# Editing a minibinder against a rhodanese domain

The target was a rhodanese domain-containing protein from Gammaproteobacteria.

Target sequence: MSLDCTDYREIFLNDRPMMDTRAPIEFTKGAFPGVLNLPLMTDQERQRVGTCYKQQGQQAAIVLGHQLVSGAIKEQRVQAWADFARAHPDGLLYCFRGGLRSQIVQQWLKDEAGIAYPRVGGGYKAMRTFLLDTTEQALQQCDFVLLGA

Starting minibinder: FIALGPDGKLYEYGENGEPPVELEYKNYRDALELMIEAAEKAIAKDPDKDSDYVEMLREDIEKFQKKLQ

Structure prediction before any mutation:
Amino acid sequence: MSLDCTDYREIFLNDRPMMDTRAPIEFTKGAFPGVLNLPLMTDQERQRVGTCYKQQGQQAAIVLGHQLVSGAIKEQRVQAWADFARAHPDGLLYCFRGGLRSQIVQQWLKDEAGIAYPRVGGGYKAMRTFLLDTTEQALQQCDFVLLGA
Amino acid sequence: FIALGPDGKLYEYGENGEPPVELEYKNYRDALELMIEAAEKAIAKDPDKDSDYVEMLREDIEKFQKKLQ
């Protein structure tokens, strides 16, 4: 059972270490300062899986993803995640929305490296929404007592 | 994206590793319009109009436009 952290204020205030498991192109379009991109899939792999999802549905896409990220490739990526997790016992992992990608990373960390590591519930999207909502609320409240989170 | 930093100033956060750029704004309305415009520009240049990323940006725009009404 995955543990999900949803206290976004605490995550940002405590500068919790995080690994972003989204594809590199997703990370390039927007990322939080200081976060490391340790993707589950390359841009090409993500594109192939996405096309498969559109054409053949979710189950076919899951099968393809496991075929693409297997063997030595899987071992290399799990090792990178494990290295991060061991260096940052207080850290978190996430993908875009807290869905299957981050579940797979979490499960493989547990099964292959023996590390139980929490996710950010709702992923990048939830954290970004928190920051934008907090910004809007702070801007609305007053003149120059616009306190950052 | 555009958000307040810890010092209470407004910043545009760019690509990972680049320093955020401080933005000037006049008031609440102006800042929210900057946030909307940033999302609109990001949608315009993204070739994948059906992506979860673009949909997220559309949701942001709609939300903040309602705040301005």

All structures and binding effects described here were computed, not measured.

## The second helix and its surroundings

The first mutant combined isoleucine 2 to leucine with tyrosine 53 to arginine, and likely lost heavily on binding against the starting design. Position 2, on the binder's first strand, only grazed target Leu132 either way. On the second helix, Tyr53 had rested against target Lys29. Arginine kept that contact and hydrogen-bonded to the lysine's backbone, but brought positive charges together, a possible source of the loss.

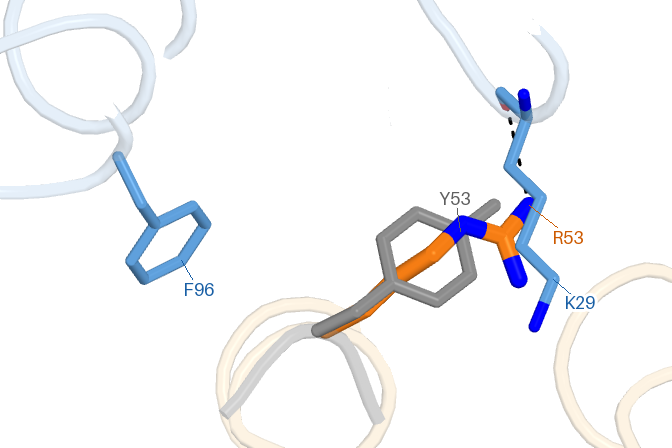
Tyrosine 53 to arginine near target Lys29 and Phe96, with the old side chain gray, the new one orange and target residues blue. Dashes in these pictures mark polar contacts in a single prediction; a bond that most other predictions lack is treated as absent in the text.

Following proline 6 to lysine and aspartate 52 to leucine, the complex was predicted to be more stable. In a loop where proline had made no lasting contact, Lys6 formed a salt bridge with target Asp15 and hydrogen bonds to the backbone of Phe12 and Leu13. On the second helix, Leu52 traded aspartate's salt bridge with target Arg97 for packing against it, while staying on Phe96. Either edit could have helped, and both were carried forward.

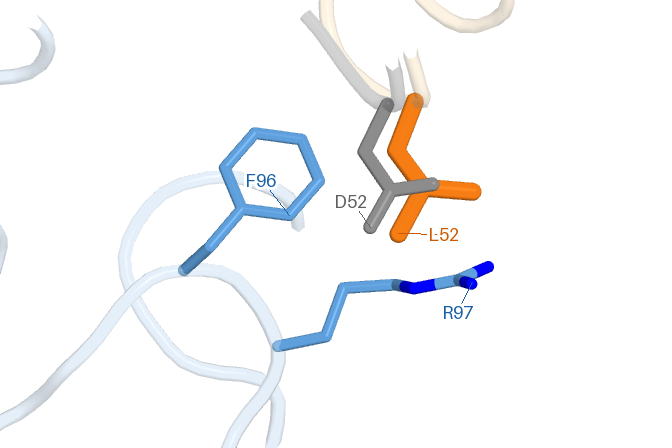
Aspartate 52 to leucine beside target Phe96 and Arg97.

With aspartate 60 to tryptophan, the binder was expected to hold the target far more loosely than the best design so far. This second-helix aspartate had paired with target Arg128. Tryptophan lay across Arg128, Thr129 and Leu132, while the binder's Phe1 lost touch with target Leu131 and Leu132. The bulky ring apparently could not replace the charge pair.

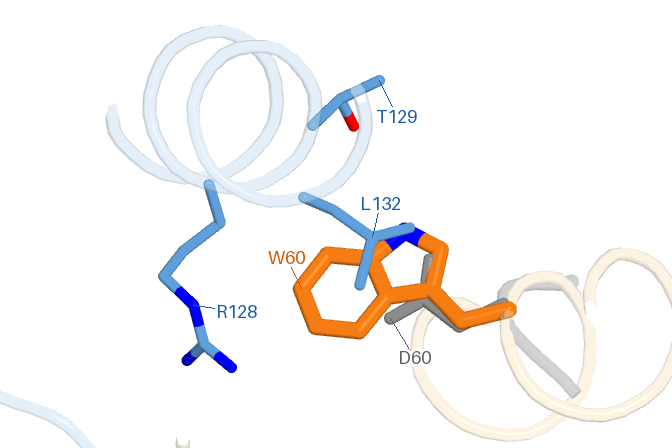
Aspartate 60 to tryptophan among target Arg128, Thr129 and Leu132.

Against the best design so far, lysine 63 to isoleucine likely lost by a wide margin. One turn further along the helix, Lys63 had formed a salt bridge with target Asp133, which isoleucine cannot do. The mutant could not be placed reliably on the target, so the bridge's importance is an inference.

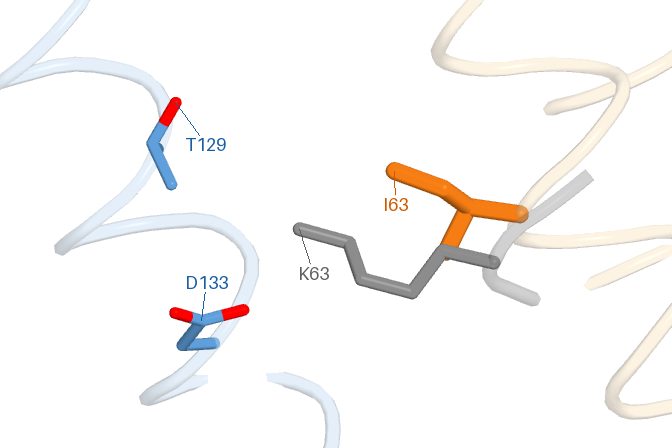
Lysine 63 to isoleucine near target Thr129 and Asp133.

## Aromatic and hydrophobic contacts

After tyrosine 13 to glutamine, the modelled complex was much less stable. On the binder's second strand, Tyr13 had packed against target Pro33, a natural partner for an aromatic ring. Glutamine instead hydrogen-bonded to the backbone of target Ala31, and the binder's Lys6 lost its polar contacts. The ring may have helped seat the whole sheet.

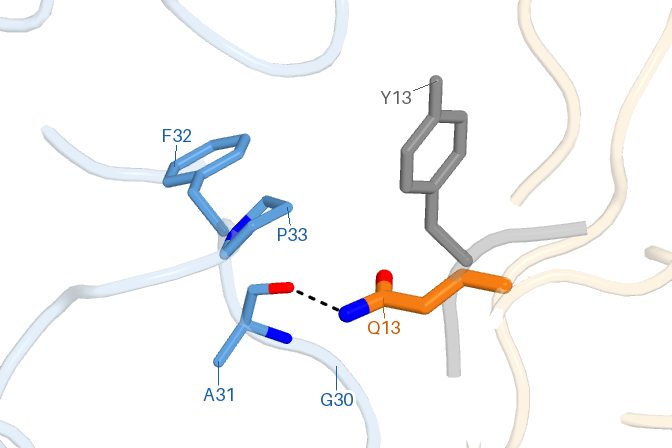
Tyrosine 13 to glutamine beside target Ala31, Phe32 and Pro33.

Carrying tyrosine 28 to asparagine, the binder was predicted to bind far more weakly. From the first helix, Tyr28 had spanned target Glu136, Leu139, Gln140 and Asp143, with a hydrogen bond to Glu136. Asparagine bonded to Asp143 and the Leu139 backbone but no longer reached Glu136 or Gln140, suggesting that broad coverage mattered.

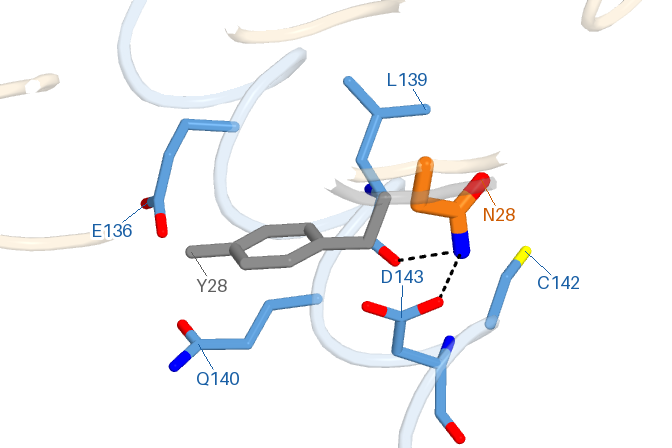
Tyrosine 28 to asparagine with target Glu136, Leu139, Gln140 and Asp143.

Leucine 52 to phenylalanine likely tied on binding with the best design so far. Both side chains sat against target Phe96 and Arg97, so the larger ring seemed to add little. Leucine stayed.

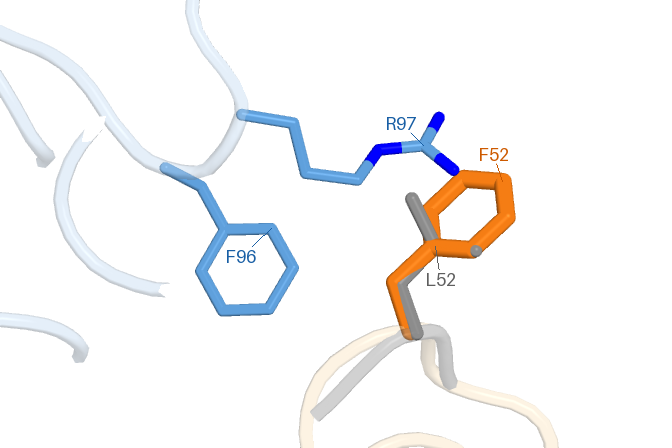
Leucine 52 to phenylalanine against target Phe96 and Arg97.

Following alanine 3 to valine, the computed complex was less stable. Ala3, on the first strand, had only brushed target Leu131 and Thr135. Valine packed against Leu131, but the binder's Phe1 came off target Leu132 and its Lys6 lost the bonds to the target backbone. The extra bulk may have nudged the strand out of position.

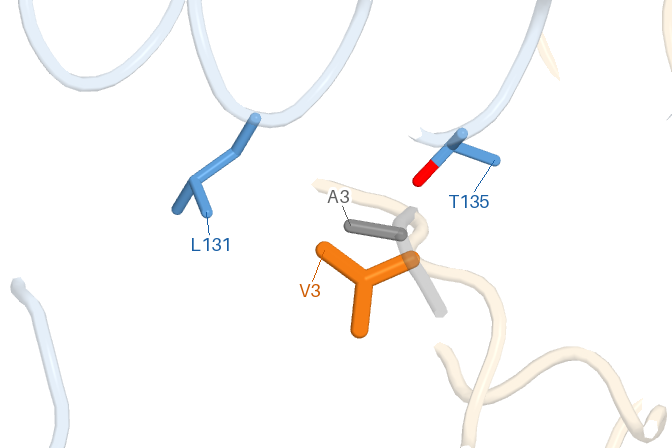
Alanine 3 to valine near target Leu131 and Thr135.

## Between the second helix and the sheet

With leucine 57 to proline and lysine 63 to glutamate, the binder was expected to bind much more loosely, and no dependable arrangement emerged for the complex. Leu57 had made only glancing contact with target Arg128, but proline tends to break helices. Glu63 would replace the salt bridge to target Asp133 with repulsion. Either could explain the result.

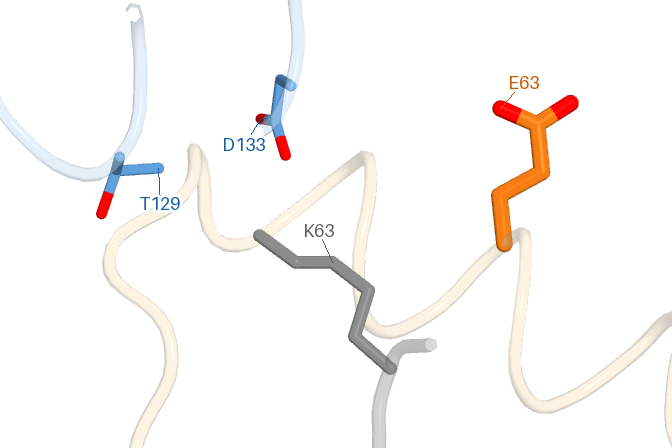
Lysine 63 to glutamate, laid onto the earlier design's pose, near target Thr129 and Asp133.

Against the best design so far, leucine 4 to serine likely lost on binding. This first-strand position kept its backbone hydrogen bond and packing with target Thr135. Serine touched target Val145 but gave up Leu139, and the loss of that hydrophobic contact probably contributed.

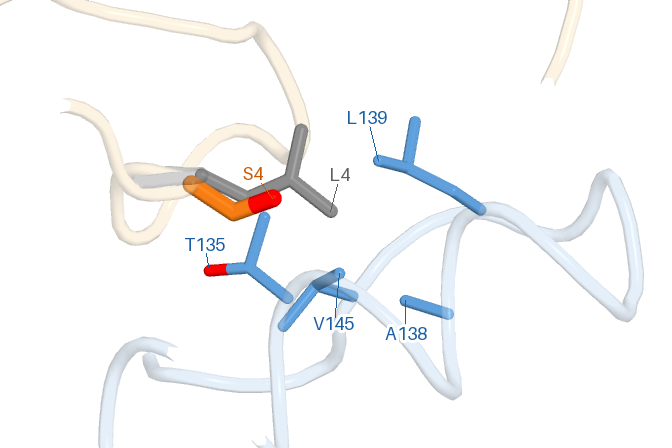
Leucine 4 to serine among target Thr135, Ala138, Leu139 and Val145.

Following isoleucine 2 to alanine and tyrosine 13 to aspartate, the complex was predicted to be far less stable, and its geometry was uncertain. Ile2 had hardly met target Leu132, while Tyr13 had covered Pro33. Losing the ring again fits the glutamine result, though the alanine may share responsibility.

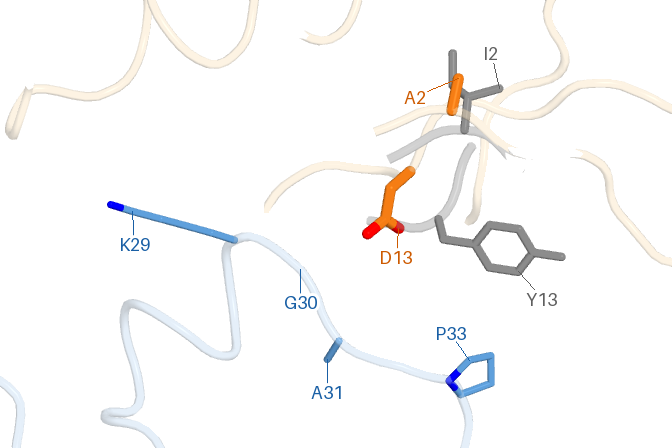
Tyrosine 13 to aspartate and isoleucine 2 to alanine, with target Lys29, Gly30, Ala31 and Pro33.

## The loops and helices

Once asparagine 16 to serine was introduced, the binder was predicted to bind more tightly. Asn16, in the loop after the second strand, had simply leaned on target Phe27. Serine kept that contact, hydrogen-bonded to the Phe27 backbone and made a backbone-to-backbone bond with target Thr28. Its smaller size may have let the loop settle closer, and this mutant became the best design so far.

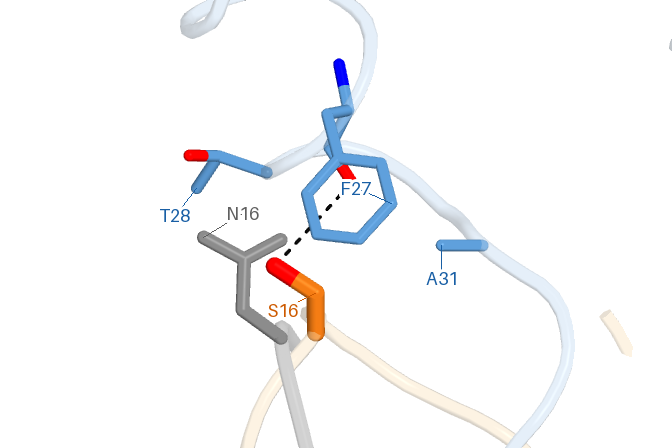
Asparagine 16 to serine beside target Phe27, Thr28 and Ala31.

Methionine 35 to histidine with aspartate 46 to glutamate likely lost heavily on binding. On the first helix, Met35 had packed against target Leu132 and Thr135, which the more polar histidine only skimmed. Glu46, in a loop, preserved aspartate's salt bridge with target Lys29. That makes histidine the likelier cause, although neither edit was tested alone.

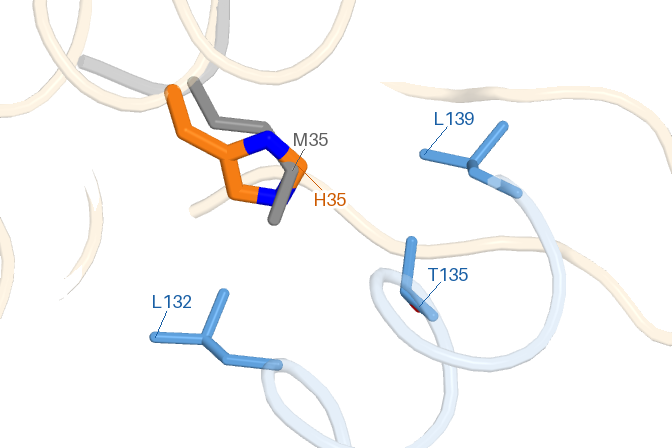
Methionine 35 to histidine near target Leu132, Thr135 and Leu139.

After leucine 10 to lysine and leucine 52 to threonine, the modelled complex was much less stable, with no trustworthy placement of the binder. Leu10, on the second strand, had just grazed target Thr135, so a charge there may have disturbed the binder's own packing. Threonine also offers less hydrophobic surface for target Phe96 and Arg97. These effects could not be separated.

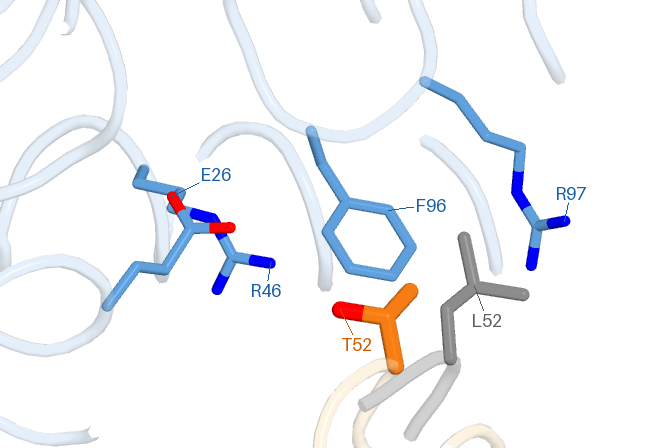
Leucine 52 to threonine near target Phe96 and Arg97.

With leucine 57 to aspartate, the binder was expected to bind more loosely. Aspartate turned a faint contact with target Arg128 into a salt bridge, and the binder's Tyr53 gained hydrogen bonds to target Arg22 and Glu26. However, the binder's Ser16 lost its hydrogen bonds and its Leu52 left target Arg97. Leucine may have been supporting the fold that positioned them.

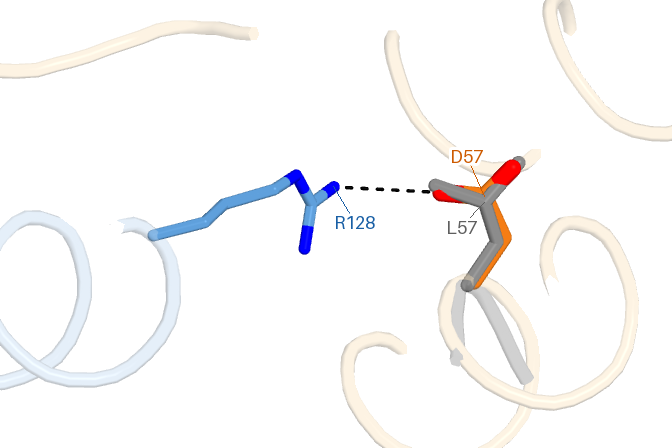
Leucine 57 to aspartate beside target Arg128.

## The ends of the chain

Against the best design so far, alanine 3 to proline with lysine 67 to leucine likely lost by a large margin. Pro3 packed against target Leu132, but the binder's Phe1 left target Phe32 and Leu131 and exchanged its packing on Arg128 for backbone hydrogen bonds to Arg128 and Lys29. On the second helix, Leu67 still touched target Glu136 but lacked lysine's salt bridge. Both changes were plausible costs.

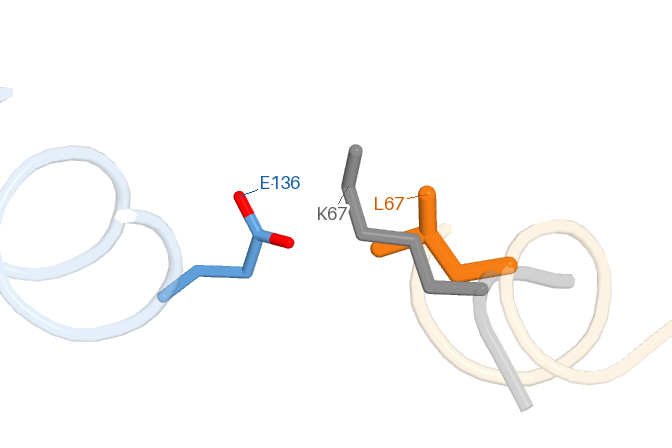
Lysine 67 to leucine beside target Glu136.

## What this target wants

The best design overall carried proline 6 to lysine, asparagine 16 to serine and aspartate 52 to leucine. It had a confidently modelled interface and was predicted to bind better than the starting design.

Final sequence: FIALGKDGKLYEYGESGEPPVELEYKNYRDALELMIEAAEKAIAKDPDKDSLYVEMLREDIEKFQKKLQ

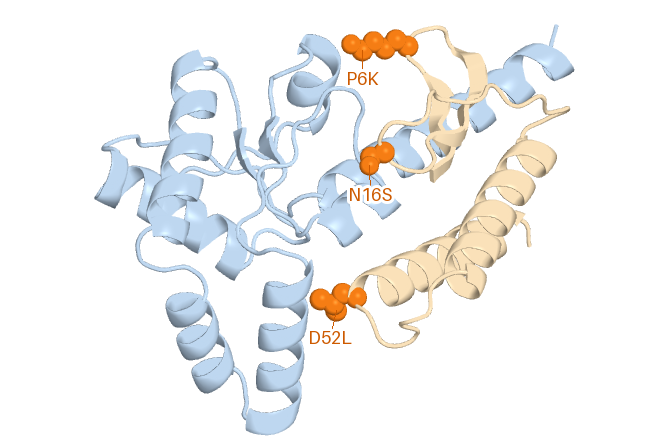
The final complex, with the target pale blue, the binder pale orange and side chains that differ from the start as orange spheres.

The predictions favored hydrophobic cover for the target helix bearing Leu132, Thr135 and Leu139, supplied by the binder's Phe1, Leu4, Tyr28 and Met35. They also favored an aromatic ring at binder position 13 for target Pro33, and leucine or phenylalanine at 52 for target Phe96 and Arg97.

Among polar contacts, the models preferred matched charges, with binder Asp60 facing target Arg128 and Lys63 facing Asp133. Binder Lys6 and Lys67 similarly met target Asp15 and Glu136, though neither was tested alone. A small serine at binder position 16 suited the target backbone at Phe27 and Thr28.

The predictions argued against shrinking the binder's hydrophobic anchors into polar residues, enlarging Ala3 or replacing Leu57 with aspartate. Prolines within strands or helices and like charges across the interface also looked risky, though they appeared only in paired edits. A new hydrogen bond or salt bridge did not improve predicted binding when established contacts were lost along with it.